Interviewer: The target is NADH-quinone oxidoreductase from Gammaproteobacteria, possibly just one domain of it.

Target sequence: MVNNMTDLTAQEPAWQTRDHLDDPVIGELRNRFGPDAFTVQATRTGVPVVWIKREQLLEVGDFLKKLPKPYVMLFDLHGMDERLRTHREGLPAADFSVFYHLISIDRNRDIMLKVALAENDLHVPTFTKLFPNANWYERETWDLFGITFDGHPNLRRIMMPQTWKGHPLRKDLSGARYRILAV

Starting minibinder sequence: ENRILENAVEEAEDVIEELKENPDDPSLRYYARKMIGKLRFFRAKFPGSGYDPAIDRLIRILESF

Predicted starting complex, target first:
């Protein structure tokens, strides 16, 4: 490692990507679910981003919670509008996605799970049975993106109260480009 | 070496580069605000890491958008 972060690879082309295949979690996932069950996104950071199917989300989450040095911290959960992103070669087709930022302090590692969604089919199972703090994040994601979370314990009550003064992040501000290099 | 912090710093740098190219993108600005929260959380969680000056600078830059 160089002597400070401003000296590091910031002066190389900023777009060098990492494939994450040397992170032990990738091997653990492949061993449990098979090598073709998911897509690992090349990213600019050291965080593996793994695209999984909606139907596998809860099983993958549970597996990560039960690993040696487990991923027991759900740090963040929200939606993304994938329609404006570029450099998506090799990734699942997606109009929108939900991402899940999980952390293992004991591993000194994090992982991002992503689920691709079609614009006409915006739902995923709730993560609240695995991580109770997902409750607030799922409400926020519903309010901003219209993505529903099947089985959310308080969905009707959350849908009735006032929404935060957020703006709709589904708004199409055409022309904007956003590279898919971090998430 | 704190790889979680290093990853967060790298992510913030990537978000800043995207903001410079697309400063009015509402999804990117929303993600930038989440990035500020992440940097603050990790600064507090890992005191004495040696990353505080870089984190503080990144937060100031993110806030400038």
């Amino acid at each position: 490692m160089v002597n400070n972060m401003t000296d590091l690879t910031a002066q190389e082309p900023a777009w060098q990507t990492r494939d994450h295949l040397d992170d032990p979690v990738i091997g653990e996932l492949r061993n449990r679910f098979g090598p073709d069950a998911f897509t690992v996104q090349a990213t600019r950071t050291g965080v593996p981003v793994v695209w999984i199917k909606r139907e596998q989300l809860l099983e993958v989450g549970d597996f990560l919670k039960k690993l040696p040095k487990p991923y027991v911290m759900l740090f963040d959960l929200h939606g993304m509008d994938e329609r404006l992103r570029t450099h998506r070669e090799g990734l699942p087709a997606a109009d929108f996605s939900v991402f899940y930022h999980l952390i293992s302090i004991d591993r000194n590692r994090d992982i991002m799970l992503k689920v691709a969604l079609a614009e006409n089919d915006l739902h995923v199972p709730t993560f609240t049975k695995l991580f109770p703090n997902a409750n607030w994040y799922e409400r926020e994601t519903w309010d901003l993106f219209g993505i529903t979370f099947d089985g959310h314990p308080n969905l009707r009550r959350i849908m009735m109260p006032q929404t935060w003064k957020g703006h709709p992040l589904r708004k199409d501000l055409s022309g904007a480009r956003y590279r898919i290099l971090a998430v | 070496e704190n790889r979680i912090l290093e990853n967060a710093v790298e992510e913030a740098e990537d978000v800043i580069e995207e903001l410079k190219e697309n400063p009015d993108d509402p999804s990117l600005r929303y993600y930038a605000r989440k990035m500020i929260g992440k940097l603050r959380f990790f600064r507090a969680k890992f005191p004495g890491s040696g990353y505080d000056p870089a984190i503080d600078r990144l937060i100031r830059i993110l806030e400038s958008f």

Designer: Every structure and outcome here is computed, and none rests on a binding measurement.

Interviewer: What happens to the binder with phenylalanine in place of Asn2 and proline in place of Glu17?

Designer: Predicted binding is far weaker, with no reliable pose. Asn2 only grazes the target, but Glu17 lies against the target's Trp15 and forms a salt bridge with its Arg44. Proline removes that charge and probably disrupts the binder's first helix, though the two changes cannot be judged separately.

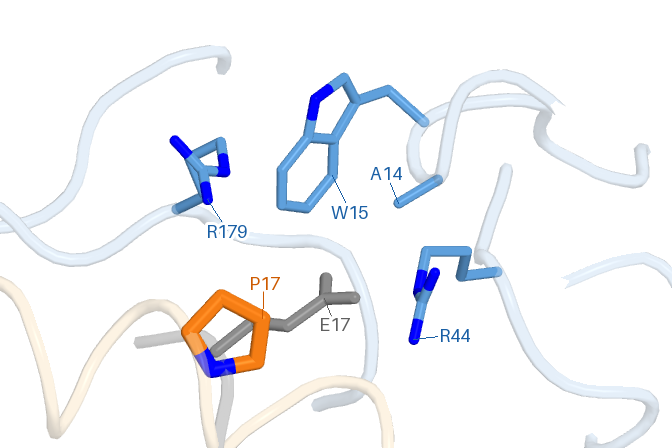
Proline (orange) in place of Glu17 (gray), overlaid on the earlier pose near the target's Trp15, Arg44 and Arg179 (blue). These views use one predicted model apiece and draw its polar contacts as dashes; the discussion ignores those that don't recur across predictions.

Interviewer: And glutamate in place of Asp14, in the first helix?

Designer: The modelled interface improves. Glutamate keeps aspartate's salt bridge to the target's Arg44 and hydrogen bond to the Ala182 backbone. Its extra methylene apparently provides useful reach, adding contact with the target's Ile180 and Leu181 and a hydrogen bond to the latter's backbone. This becomes the working design.

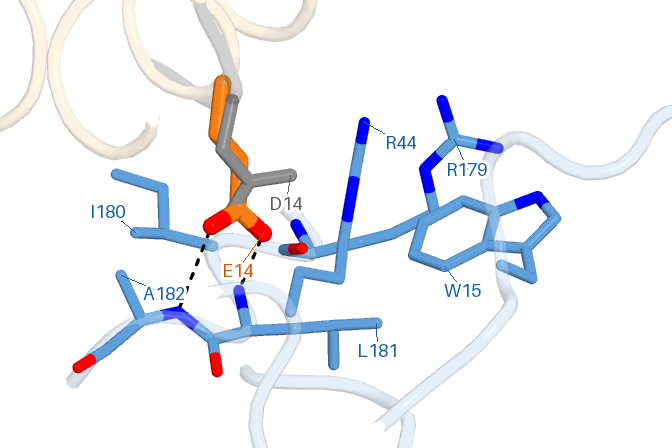
Glutamate in place of Asp14, with the target's Arg44, Ile180, Leu181 and Ala182.

Interviewer: What about glutamine in place of Glu11, with aspartate in place of Glu17?

Designer: The pair is predicted to be very damaging. The binder shifts, and position 11 leaves the target's Ala182 for Trp136. Both Asp17 and Glu14 end up without a salt bridge to the target's Arg44. Aspartate may be too short at 17, but glutamine could share the blame.

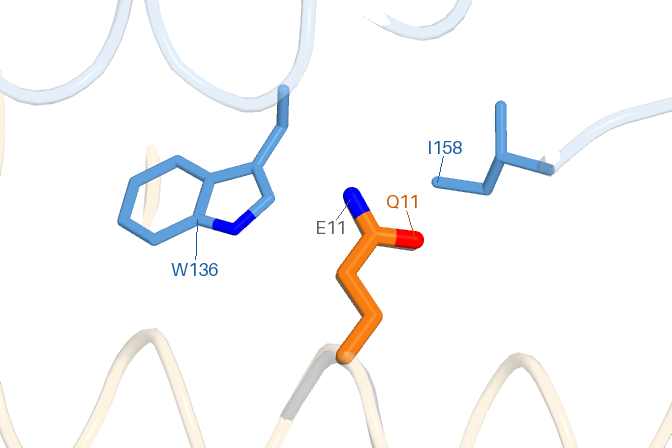
Glutamine in place of Glu11 near the target's Trp136 and Ile158, with the old binder overlaid on the new pose.

Interviewer: Suppose we have glutamine in place of Asn2 and tryptophan in place of Glu11.

Designer: That is expected to hurt badly, and no dependable pose emerges. Tryptophan may be too bulky where Glu11 meets the target's Ala182. Asn2 has little contact to lose, although its part remains unresolved.

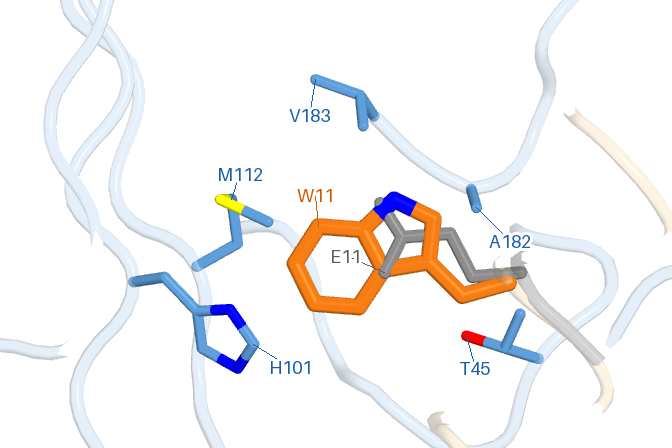
Tryptophan in place of Glu11, overlaid on the earlier pose near the target's Thr45, His101, Met112 and Ala182.

Interviewer: How does arginine in place of Gly37, in the second helix, fare?

Designer: The modelled interface deteriorates sharply. Neither residue makes lasting contact with the target. The binder's Asn7 loses its hydrogen bond to the backbone of the target's Gly46, but the contacts don't explain so large a drop.

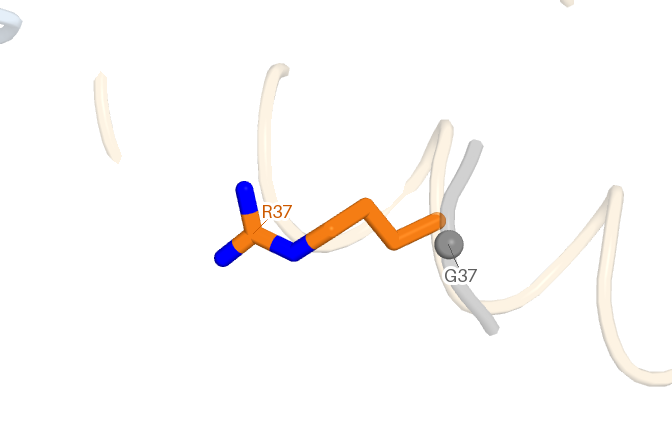
Arginine in place of Gly37, with no target residue near enough to show.

Interviewer: And methionine in place of Glu11, together with arginine in place of Gly37?

Designer: This combination is predicted to strengthen binding. Position 11 moves from the target's Ala182 to its Thr45 and His101, where a flexible, uncharged side chain plausibly fits better. Arg37 still makes no lasting contact and fares poorly alone, so methionine appears to make the difference, at least alongside it. Both enter the working design.

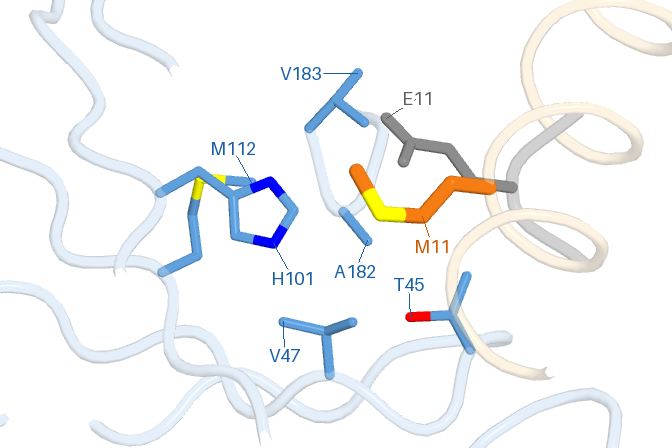
Methionine in place of Glu11, with the target's Thr45, Val47, His101, Met112 and Ala182.

Interviewer: What follows from glutamine in place of Arg3 and leucine in place of Ile4?

Designer: Together they are predicted to be advantageous. Gln3 stays against the target's Arg109 without putting a second positive charge beside it, which probably eases repulsion. Leu4 keeps contact with the target's Ile103, Asn108 and Arg109 and trades Ile105 for Asp110. The binder's Asn2 gains a hydrogen bond to Asn108 as Glu1 and position 3 lose theirs. Neither change can claim sole credit, and both are carried forward.

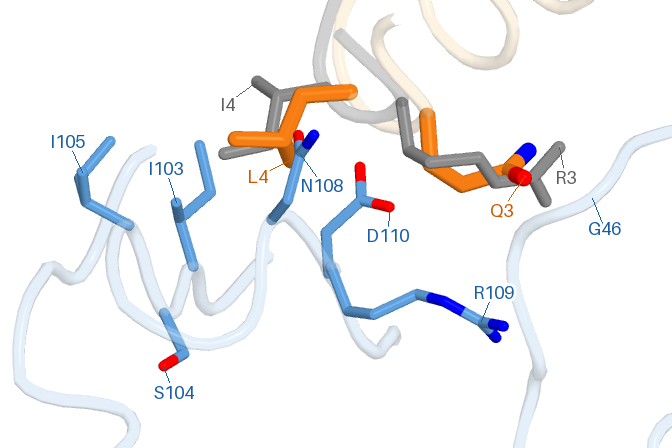
Leucine in place of Ile4 and glutamine in place of Arg3, with the target's Ile103, Ile105, Asn108, Arg109 and Asp110.

Interviewer: What about serine in place of Gln3 and tryptophan in place of Leu58?

Designer: Predicted binding falls steeply, leaving no trustworthy pose. Serine may be too short to lie along the target's Arg109 as glutamine does. Leu58, in the third helix, has no stable target contact, so any harm from tryptophan might come through the binder's own fold.

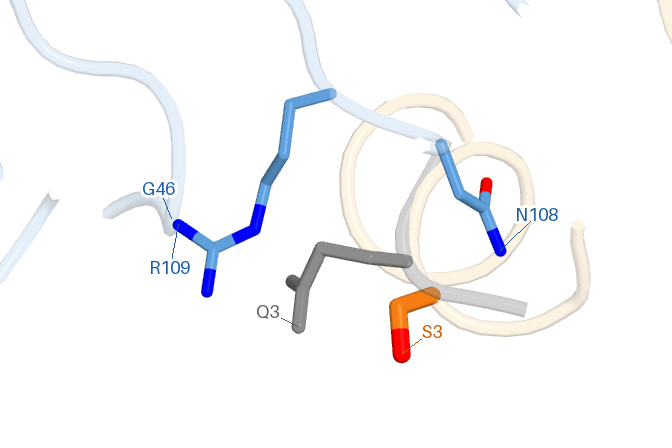
Serine in place of Gln3, overlaid on the earlier pose near the target's Gly46, Asn108 and Arg109.

Interviewer: Take arginine in place of Met11 and tryptophan in place of Asp25.

Designer: These are expected to hurt greatly. In the working design, Met11 rests against the target's Val47, His101 and Met112, while Asp25, in a binder loop, pairs with the target's Lys171. With the changes the pose shifts: Arg11 touches Thr45 and Met112, and Trp25 meets Tyr178 and Leu181 on the target. Either the charge in a partly nonpolar site or the lost salt bridge could be responsible.

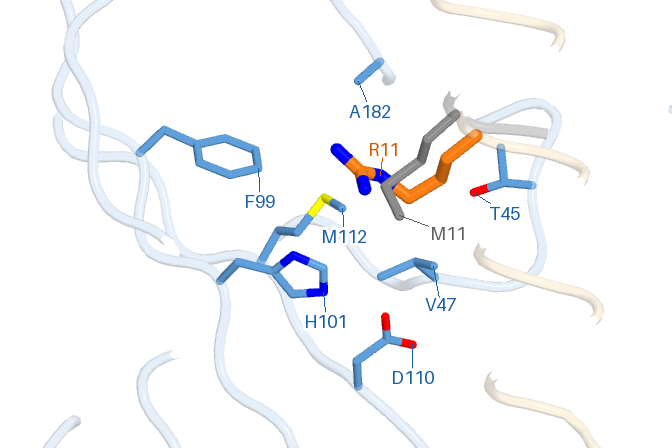
Arginine in place of Met11, with the target's Thr45, Val47, His101 and Met112.

Interviewer: How about asparagine in place of Gln3 and phenylalanine in place of Val15?

Designer: Predicted binding is weaker. The shorter Asn3 gives up the target's Arg109 and only brushes Asn108. Phe15 reaches the target's Ile180, where valine merely skims Leu181, but the binder's Glu17 loses Ile180 and Met11 loses the target's His101. The added ring may just displace existing contacts.

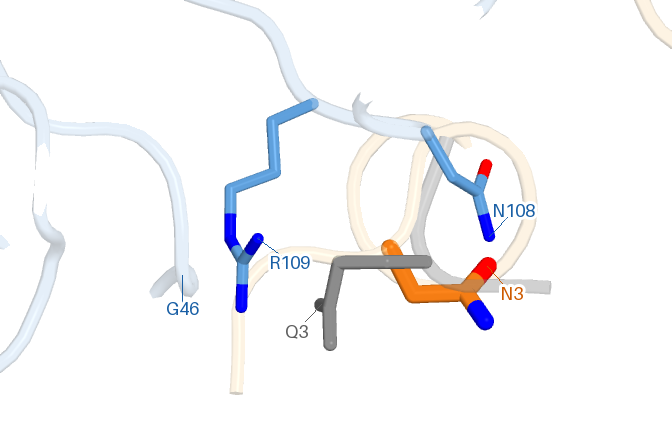
Asparagine in place of Gln3, with the target's Gly46, Asn108 and Arg109.

Interviewer: And tyrosine in place of Leu4?

Designer: It is predicted to be severely damaging, with no convincing pose. Leucine nestles among the target's Ile103, Asn108, Arg109 and Asp110. Since isoleucine also fits here, the site seems to suit a compact aliphatic side chain and lack room for tyrosine's ring.

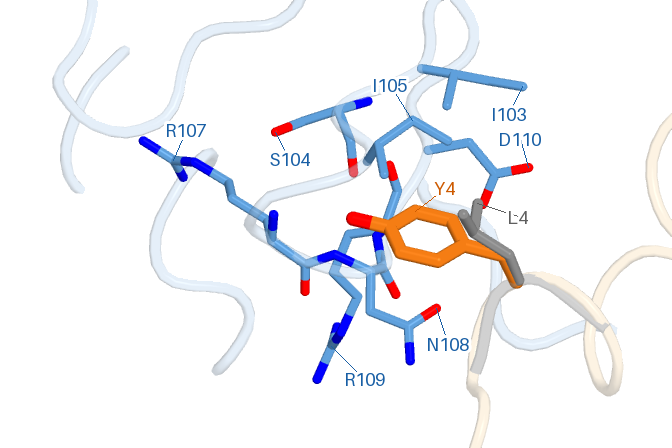
Tyrosine in place of Leu4, overlaid on the earlier pose near the target's Ile103, Asn108, Arg109 and Asp110.

Interviewer: What does lysine in place of Glu10 do?

Designer: It is predicted to weaken binding. Contact with the target's Thr45 survives, but the salt bridge to its Arg18 and the hydrogen bond to its Gly46 backbone disappear. This spot beside an arginine seems to call for a negative charge.

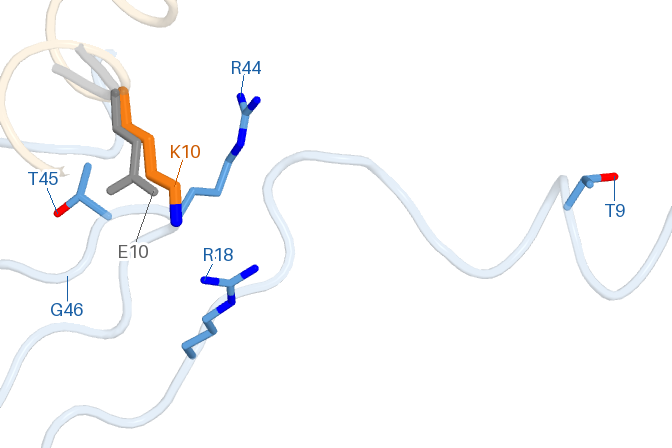
Lysine in place of Glu10, with the target's Arg18, Arg44, Thr45 and Gly46.

Interviewer: Consider phenylalanine in place of Lys20 and phenylalanine in place of Tyr51.

Designer: The modelled interface deteriorates badly. The pose shifts, and the binder's Asn2, Glu17 and Glu18 lose contacts with the target's Asn108, Ile180 and Tyr178, respectively. Neither changed position holds on to the target before or after, so direct contacts leave the cause unexplained.

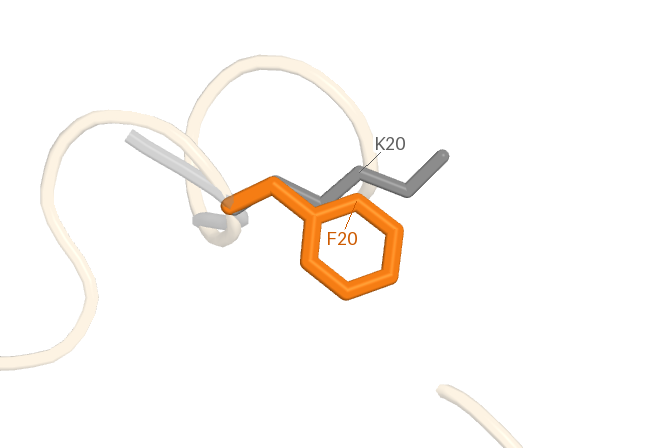
Phenylalanine in place of Lys20, with the old binder overlaid on the new pose and no target residue near enough to show.

Interviewer: What about glutamate in place of Val15 and alanine in place of Pro26?

Designer: They are predicted to be tolerated, with about the same outcome. Position 15 loses its faint touch on the target's Leu181, and alanine, like proline, only grazes its Leu169. The binder's Glu17 and Glu18 gain salt bridges to the target's Arg179 while losing contacts with Ile180 and Leu181, perhaps an even trade. Neither change is kept.

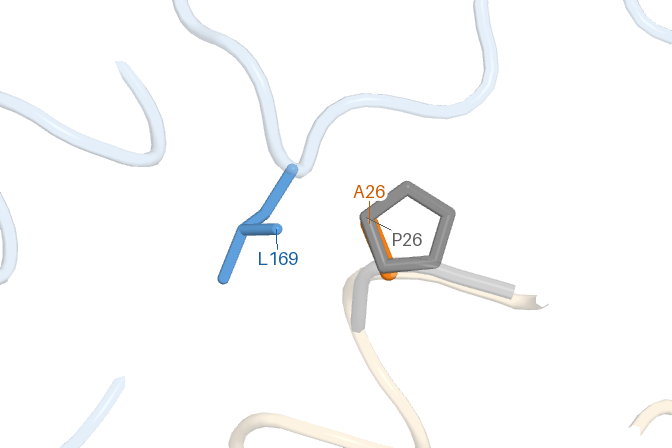
Alanine in place of Pro26, with the target's Leu169.

Interviewer: And methionine in place of Gln3, with methionine in place of Glu18?

Designer: The pair is expected to hurt. Met3 adds contact with the target's Asn108, but Met18 loses glutamate's hydrogen bonds to the backbone of the target's Arg179, Ile180 and Leu181. Methionine still lies along that loop, yet is a poor substitute for a carboxylate there. That is a plausible cause, though not an isolated one.

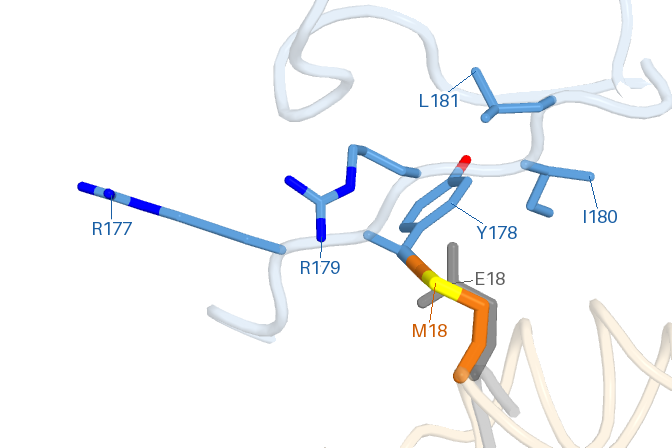
Methionine in place of Glu18, with the target's Tyr178, Arg179, Ile180 and Leu181.

Interviewer: What happens with glutamate in place of Lys38 and lysine in place of Tyr51?

Designer: Predicted binding is much weaker, and the binder sits differently. Lys38, on the second helix, lies against the target's Phe75, pairs with Asp76 and hydrogen-bonds to His101. Glu38 keeps none of this and just brushes the target's Leu181. Repulsion from Asp76 is a likely reason, although position 51, which has no stable target contact, may contribute indirectly.

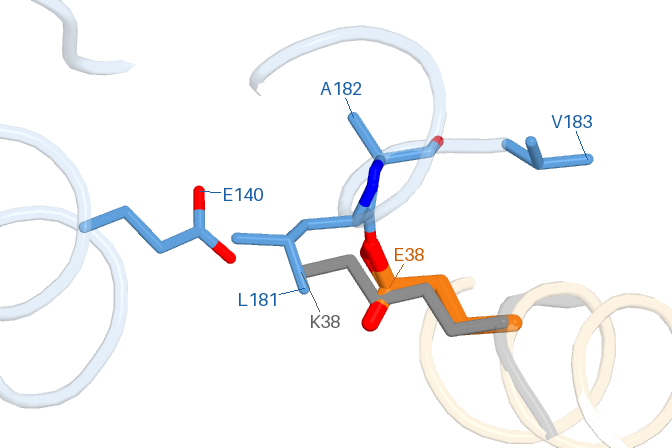
Glutamate in place of Lys38 near the target's Glu140, Leu181, Ala182 and Val183, with the old binder overlaid on the new pose.

Interviewer: And glutamine in place of Phe42?

Designer: That is predicted to weaken binding drastically, and no reliable pose remains. Phe42 covers the target's Phe75 and Ile103, a nonpolar patch that a smaller, polar amide presumably cannot bury as well.

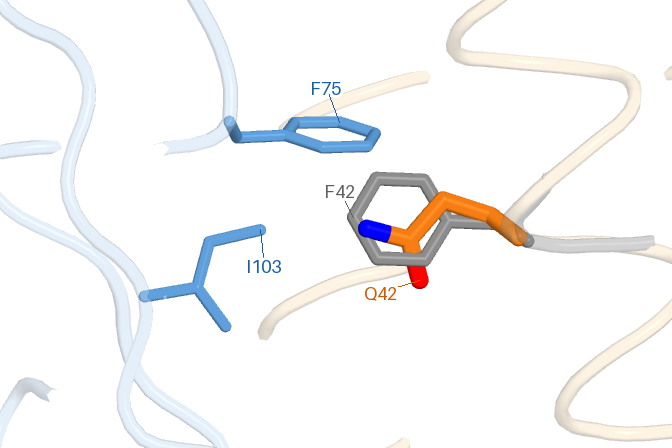
Glutamine in place of Phe42, overlaid on the earlier pose near the target's Phe75 and Ile103.

Interviewer: Which design comes out best overall?

Designer: The working design with Gln3, Leu4, Met11, Glu14 and Arg37. Its interface is modelled with confidence, and its predicted binding is far stronger than that of the starting design.

Final sequence: ENQLLENAVEMAEEVIEELKENPDDPSLRYYARKMIRKLRFFRAKFPGSGYDPAIDRLIRILESF

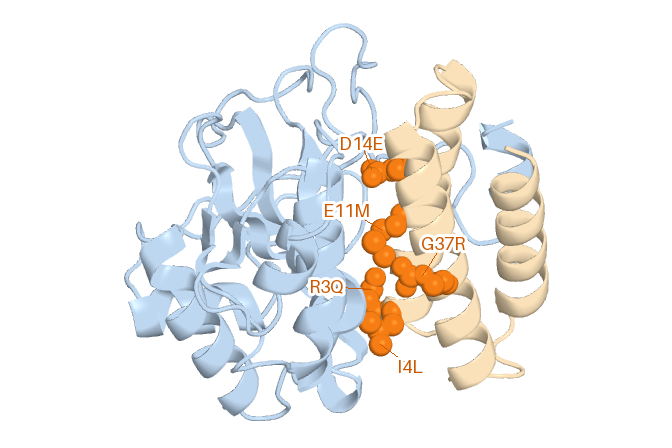
The final complex, with the target pale blue, the binder pale orange and side chains that differ from the start as orange spheres.

Interviewer: So what does this target want from a binder?

Designer: Along the first helix, the predictions favor glutamates: at 10 for the target's Arg18, at 17 for its Arg44, and at 14 and 18 for the backbone of its loop from Arg179 to Ala182. They also favor a compact aliphatic residue at 4, methionine at 11 and, more tentatively, glutamine at 3.

On the second helix, they favor phenylalanine at 42 over the target's Phe75 and Ile103, and lysine at 38 beside its Asp76. The binder's Tyr30, Tyr31, Lys34 and Phe41 extend that aromatic and positively charged face, though no variant tests them.

The predictions argue against reversing charge at 10 or 38, tyrosine at 4 and a polar amide at 42. Paired changes also cast doubt on proline or aspartate at 17, and on tryptophan or arginine at 11. Even positions away from the target need care, since changes there can weaken predicted binding.